# Mutating a minibinder against a Hymenobacter STAS/SEC14 protein

The target was a STAS/SEC14 domain-containing protein from Hymenobacter.

Target sequence: MAAAYFLHNADLLILENQAGKVVYHSAGYVRLDWYSTPASDAEVQRLYEAASEALLQYGVTGILTDHRDMRPLSADLQHWLVSTWTQQAVQDCGYQRAAVVQSFNVFSRLAAAQVVMQLGRLPLTVKYFDNEAEAESWLLEE

Starting minibinder: MKLDNETLEELLEMKEFFEELFNDLEKEFKEALEELSKSDDEDSKEEIKELIEDFKEFVKTYKEVMKSLDEEIEEKKKELKK

Here is the predicted structure of the unmutated complex.
């Protein structure tokens, strides 16, 4: 009860749309929580933009992105993440760590891995987890 | 500029990460293919085709990235010998 209550009261909702939500967690990281609801590429992009803006606004460097229910990224979104958003997030917003909670959907996992494979030259550390608790623990390590 | 002087250690860690990612995805691909193969309907057959195409594209990307990384590792090794 205390841990669940603490987590609930600590979360600050930044943006929610059909694709998911962006939450600032008071322990010092940003959450991207994805929904299985159909959404436009623009709605997905808006969440990524809100997440990187939150990194800058709150002076934190890590994103926990929960892919468990996430739909496969479109080819256009994959390209945009590789060529535009991630570079800007790293360079302008202080993005340093991506903790990815694995999708249950192999198509989503392949689409996300396509992006990750092509980001390998950025000073961004990506790590995969089967559960949220391990992802959070990693982001909170010094 | 981005990473201007990645160390050999950083390059080797990146290589290990991509190898682990590929191995994990290959395992998931084979498991998904087995599960889809249990059904004989047209939806499963179409998903199998899509899965194979997506995995082939991932393999192509992996090979290109690993080739570039291996070349950079060899270049860094030569620099350290000087």
């Amino acid at each position: 009860m205390a841990a669940a209550y603490f987590l609930h009261n600590a979360d600050l909702l930044i943006l929610e749309n059909q694709a998911g939500k962006v939450v600032y967690h008071s322990a010092g990281y940003v959450r991207l929580d994805w929904y299985s609801t159909p959404a436009s590429d623009a709605e997905v992009q808006r969440l990524y933009e809100a997440a990187s803006e939150a990194l800058l606004q709150y002076g934190v460097t890590g994103i926990l992105t929960d892919h468990r229910d996430m739909r496969p990224l479109s080819a256009d979104l994959q390209h945009w993440l590789v060529s535009t958003w991630t570079q800007q997030a790293v360079q302008d917003c202080g993005y340093q760590r991506a903790a990815v909670v694995q999708s249950f959907n192999v198509f989503s996992r392949l689409a996300a891995a396509q992006v990750v494979m092509q980001l390998g030259r950025l000073p961004l550390t990506v790590k995969y987890f089967d559960n949220e608790a391990e992802a959070e623990s990693w982001l909170l390590e010094e | 500029m981005k990473l201007d002087n990645e160390t050999l250690e950083e390059l080797l860690e990146m290589k290990e990460f991509f190898e682990e990612l590929f191995n994990d995805l290959e395992k998931e691909f084979k498991e998904a293919l087995e599960e889809l193969s249990k059904s004989d309907d047209e939806d499963s057959k179409e998903e199998i085709k899509e899965l194979i195409e997506d995995f082939k594209e991932f393999v192509k990307t992996y090979k290109e990235v690993m080739k570039s990384l291996d070349e950079e590792i060899e270049e860094k090794k030569k620099e350290l010998k000087k």

All structures and changes in binding described here came from computation, not experiment.

## Mutant 1

Glu6Leu/Phe18Leu was predicted to bind far worse than the starting design, which remained the parent. In the binder's first helix, Phe18 had packed against target Met117 and Gly120, whereas the smaller leucine reached only Met117. Leu6, in the N-terminal loop, lost the glutamate's faint contact with target Arg121. Elsewhere, binder Phe17 left target Tyr128 and binder Glu72 lost its salt bridge to Arg121, so the damage may have been spread across the interface.

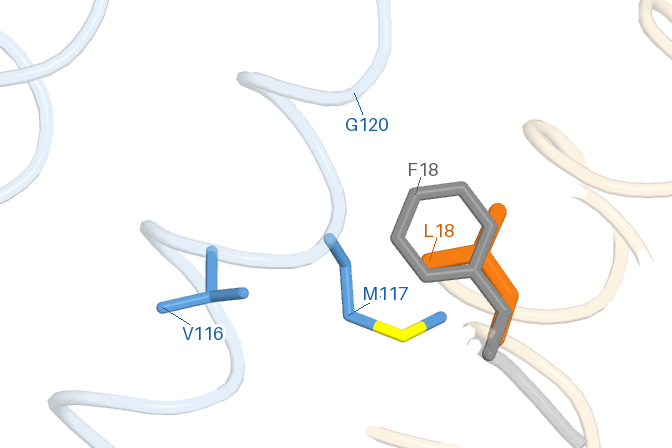
Phe18Leu beside target Val116, Met117 and Gly120, with the old side chain in gray, the new one in orange and target residues in blue. Here and below, any dashes link polar atoms that lie close in one sampled model; a bond that most other predictions lack is treated as absent in the text.

## Mutant 2

Predicted affinity decreased sharply with Glu28Met/Phe55Asn. Glu28, in the first helix, had formed a salt bridge with target Arg109. Methionine lay against Arg109 and target Val106 but could not pair with the charge. Position 55, in the second helix, only grazed target Leu110 either way, although replacing its aromatic ring with a polar amide may have loosened the binder's own packing.

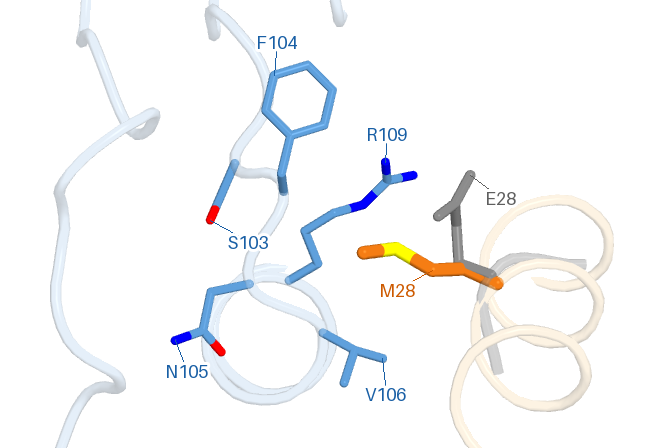
Glu28Met near target Val106 and Arg109.

## Mutant 3

Glu6Ile/Glu47Asp was predicted to bind worse. Ile6 rested against target Arg121, which the glutamate had only brushed, while position 47 in the second helix stayed at the fringe of target Phe107. These contacts did not explain the decline.

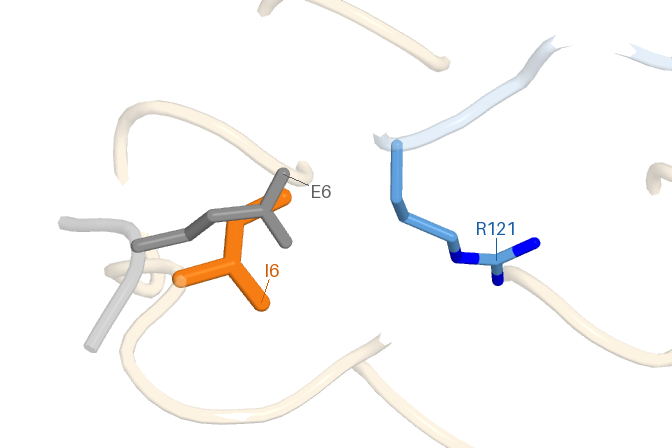
Glu6Ile next to target Arg121.

## Mutant 4

With Leu51Ile/Tyr62Leu, predicted affinity decreased steeply, and the mutant could not be placed reliably on the target. Both positions lay in the second helix, where Leu51 had touched target Val106 and Phe107, and Tyr62 had touched target Met117. Isoleucine branches closer to the backbone than leucine, and leucine lacks tyrosine's ring, so either mutation could have spoiled the fit while remaining hydrophobic.

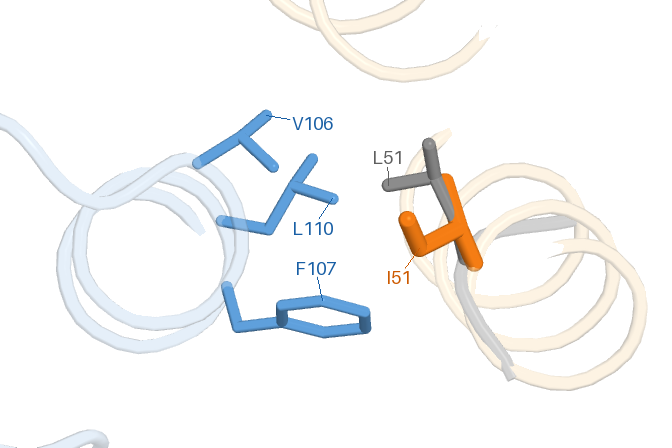
Leu51Ile laid onto the parent's pose, with target Val106, Phe107 and Leu110.

## Mutant 5

The Phe17Tyr/Glu50Asp mutant was predicted to bind much worse. Phe17, in the first helix, had nestled against target Val116, Val126 and Tyr128. Tyrosine hydrogen-bonded to the Val126 backbone but packed only against Val116, perhaps a poor trade in so hydrophobic a patch. Asp50 preserved the second helix's contact with target Phe107. New contacts from binder Glu6 and Met14 to target Arg121 did not rescue the mutant.

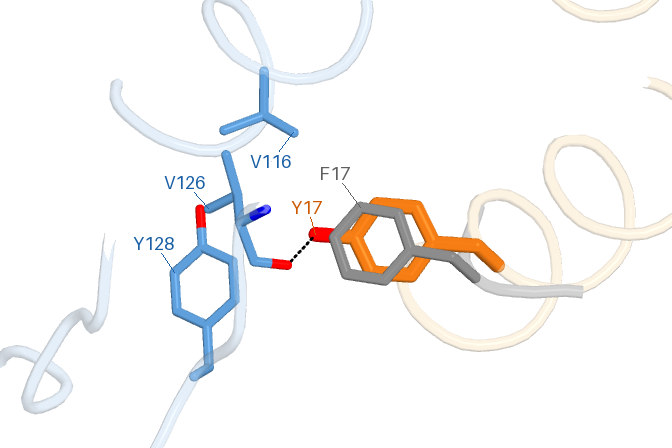
Phe17Tyr among target Val116, Val126 and Tyr128.

## Mutant 6

Phe17Met/Glu50Pro caused a large decrease in predicted affinity and left the binding mode uncertain. Flexible methionine may have been a poor substitute for the flat ring that had met target Val116, Val126 and Tyr128. Proline, which cannot donate a backbone hydrogen bond, may also have distorted the second helix where Glu50 had touched target Phe107.

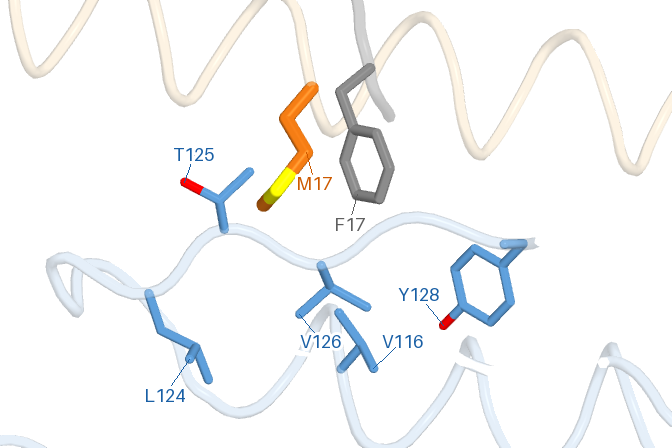
Phe17Met with target Val116, Val126 and Tyr128 nearby.

## Mutant 7

Phe18Tyr/Leu51Tyr was predicted to bind far worse, with no dependable model of the complex. Position 18 gained a hydroxyl where the parent had packed against target Met117 and Gly120. Position 51 gained both bulk and polarity beside target Val106 and Phe107. Crowding or burial of a polar group was plausible at either site.

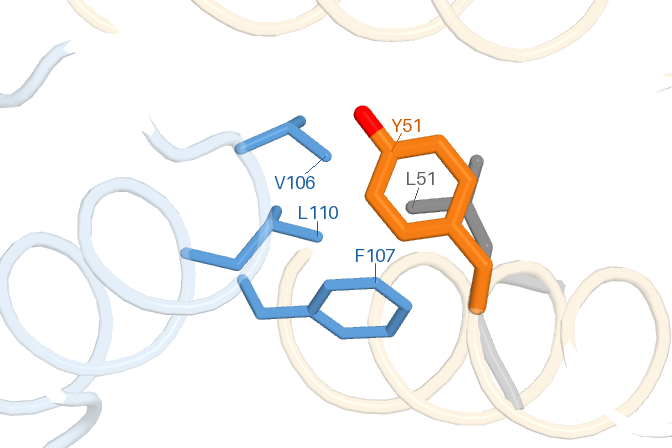
Leu51Tyr overlaid on the parent's pose, beside target Val106, Phe107 and Leu110.

## Mutant 8

For Lys2Pro/Glu6Tyr, predicted affinity decreased greatly, and no convincing bound arrangement emerged. In the parent's N-terminal loop, Lys2 had made no lasting contact with the target, and Glu6 had only skimmed target Arg121. Such sparse contacts offered no explanation, though proline might have restricted the loop's shape.

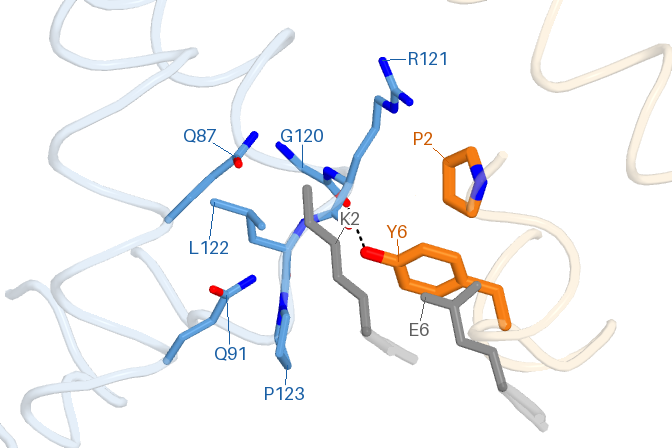
Glu6Tyr and Lys2Pro, with target residues including Gly120, Arg121, Leu122 and Pro123.

## Mutant 9

Ala32Val/Phe58Arg was predicted to bind much worse, and its position on the target was unresolved. Phe58, in the second helix, had covered target Leu110, Ala113, Gln114 and Met117. Arginine brought a charge to this largely nonpolar surface, where shedding its water would probably be costly. Valine also added bulk where Ala32, in the first helix, had met target Val106.

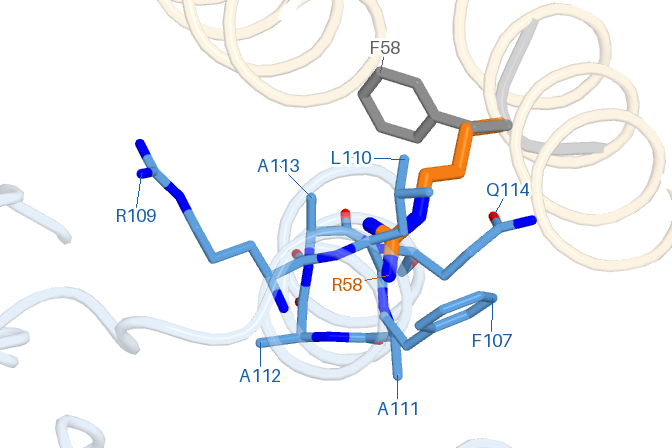
Phe58Arg superimposed on the parent's pose, near target Leu110, Ala113 and Gln114.

## Mutant 10

Leu3Tyr/Met14Lys was predicted to bind better and became the new parent. Leu3 had made no persistent target contact, but Tyr3 lay against target Arg121, Leu122 and Pro123 and formed a backbone hydrogen bond to Arg121. In the first helix, Lys14 kept methionine's contact with target Gly120 and added hydrogen bonds to the backbones of Gly120 and Leu122. Binder Met1 also reached target Gln87.

Exposed backbone carbonyls suit a lysine's amino group, and an aromatic ring can lie along arginine and proline. Either mutation, or both, may have helped by securing this target loop.

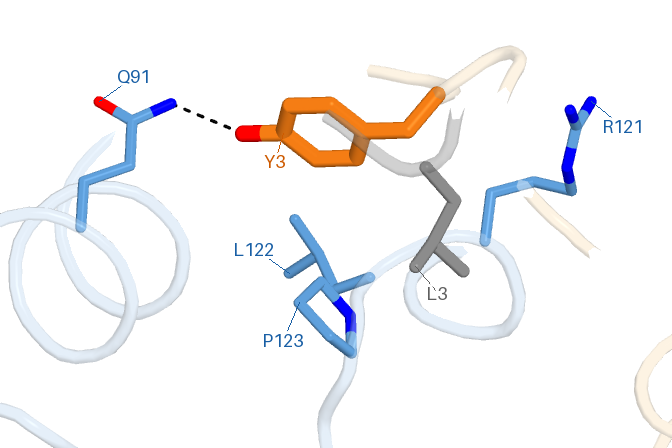
Leu3Tyr alongside target Arg121, Leu122 and Pro123.

## Mutant 11

Asp4Gly/Glu28Lys was predicted to bind far worse than the new parent. Lys28 replaced the salt bridge to target Arg109 with two neighboring positive charges, which probably repelled each other. Position 4 stayed in marginal contact with target Arg121, but glycine may have slackened the binder's loop, since Met1 and Tyr3 lost their contacts with target Gln87 and Pro123, respectively.

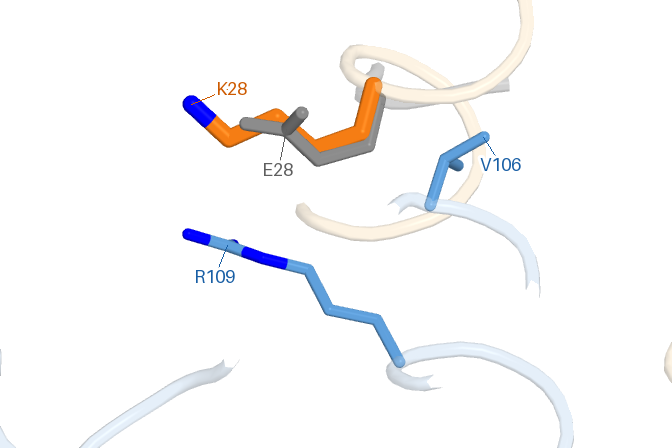
Glu28Lys near target Val106 and Arg109.

## Mutant 12

Predicted affinity was essentially unchanged by Glu6Leu/Phe18Val, and the parent was retained. In this parent, Glu6 had formed a salt bridge with target Arg121, which leucine exchanged for packing against Arg121 and Pro123. Val18 kept target Met117 but lost Gly120. Elsewhere, gains such as a hydrogen bond from binder Lys14 to the backbone of target Leu124 may have offset the losses.

The similar mutant 1 had fared much worse on the earlier parent, suggesting that the value of Phe18 depended on its surroundings.

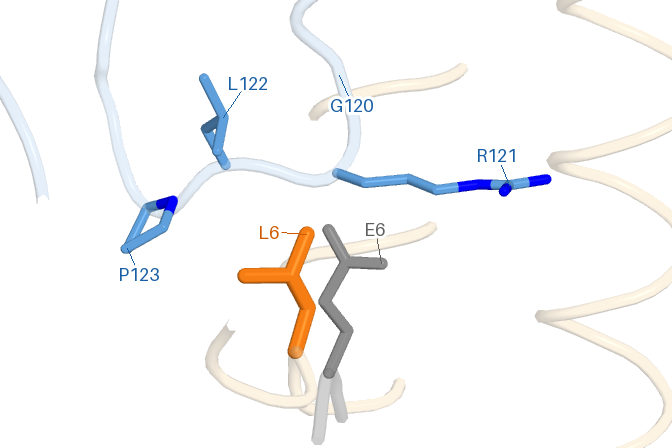
Glu6Leu beside target Arg121 and Pro123.

## Mutant 13

Leu51Ser/Phe55Leu decreased predicted affinity. Small, polar Ser51 still touched target Phe107 but no longer reached Val106, while position 55 remained at the edge of target Leu110. The first helix appeared to shift as well: binder Phe22 and Phe29 gained target contacts as Leu21 and Leu25 lost some. Shrinking the two side chains may have changed how the helices sat together.

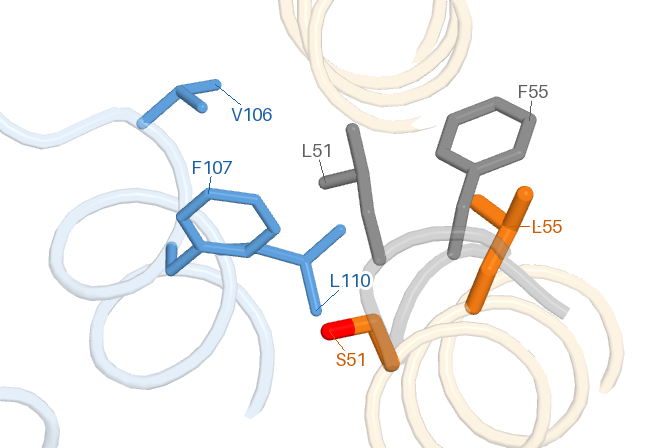
Leu51Ser and Phe55Leu with target Val106, Phe107 and Leu110.

## Mutant 14

Glu6Phe/Asp54Val increased predicted affinity, and both mutations were carried forward in a new parent. Asp54, in the second helix, had scarcely reached target Phe107 and Leu110. Valine packed against both, replacing a carboxylate with a side chain better suited to these hydrophobic neighbors. Phe6 gave up the salt bridge to target Arg121 and packed against that residue instead.

Binder Met1 also joined Arg121, binder Glu72 lost its salt bridge there, and Tyr3 moved from target Leu122 and Pro123 to Gly120. Because other hydrophobic residues at position 6 had brought no gain, Val54 was an appealing explanation, but it was never tested alone.

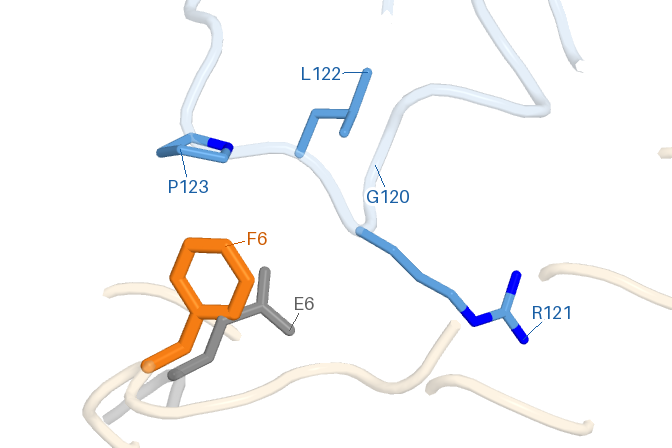
Glu6Phe by target Gly120, Arg121, Leu122 and Pro123.

## Mutant 15

Lys2Arg/Leu25Ile was predicted to bind about as well as the parent and was not kept. Arg2 retained lysine's charge and its glancing contact with target Arg121. In the first helix, Ile25 met the same target residues as leucine, namely Arg109, Leu110 and Ala113, suggesting that either shape fitted. Binder Val54 lost its contact with target Phe107 without an evident overall penalty.

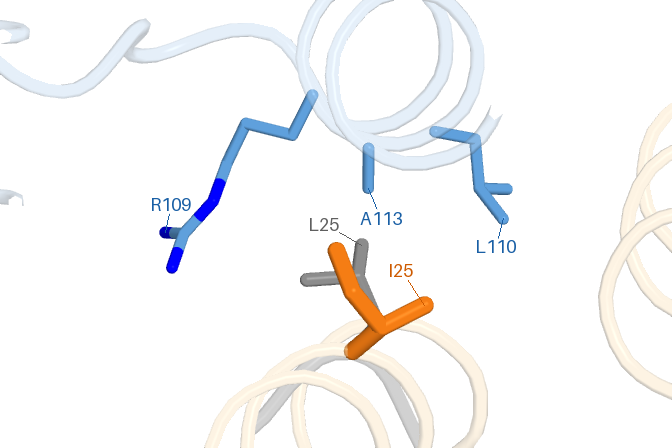
Leu25Ile against target Arg109, Leu110 and Ala113.

## Mutant 16

Glu57Lys/Tyr62Phe left predicted affinity about level, so the parent stayed. Both mutations were in the second helix. Lys57 leaned on target Gln114, which glutamate had only grazed, and Phe62 maintained the contact with target Met117. The tyrosine hydroxyl therefore seemed dispensable.

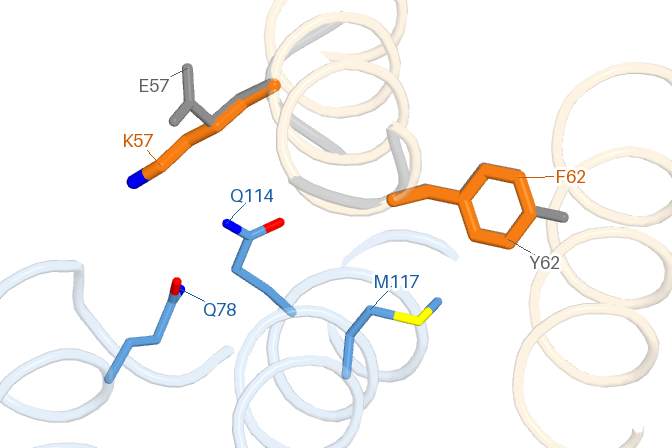
Glu57Lys and Tyr62Phe with target Gln114 and Met117.

## The best design and what the target wants

Mutant 14, carrying Leu3Tyr/Glu6Phe/Met14Lys/Asp54Val, was the best design overall. It was predicted to bind better than the starting design, with a confidently modelled interface.

Final minibinder: MKYDNFTLEELLEKKEFFEELFNDLEKEFKEALEELSKSDDEDSKEEIKELIEVFKEFVKTYKEVMKSLDEEIEEKKKELKK

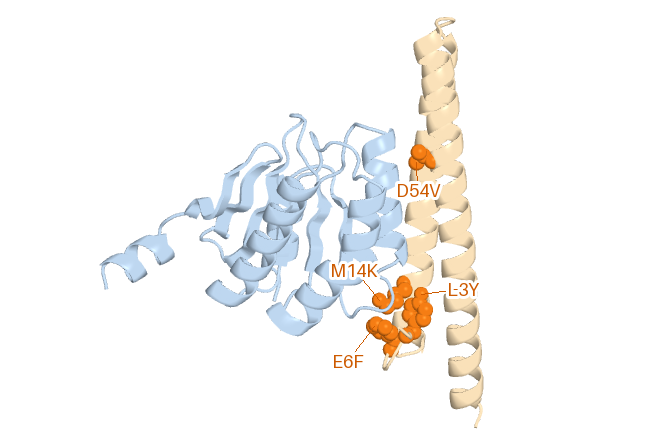
The final complex, with the target in pale blue, the binder in pale orange and side chains that differ from the start as orange spheres.

The predictions favored hydrophobic coverage of the target helix running from Val106 to Gln118. Binder Leu51 and Val54 covered the end around Phe107, while Leu21, Leu25 and Phe58 covered the middle. Binder Phe17 extended the interface to target Val126 and Tyr128. There appeared to be some latitude: leucine or isoleucine at binder position 25, tyrosine or phenylalanine at 62 and, in one setting, valine at 18.

At the edges, the favored designs had an acidic residue at binder position 28 facing target Arg109, a lysine at 14 donating a hydrogen bond to the target backbone at Gly120, and aromatic rings at 3 and 6 against target Arg121.

The predictions argued against removing or reversing the charge at binder position 28, placing a charge at 58, replacing Phe17 or Leu51, and putting proline in the second helix. Since every mutant carried a pair of mutations, these preferences for individual positions remained inferences.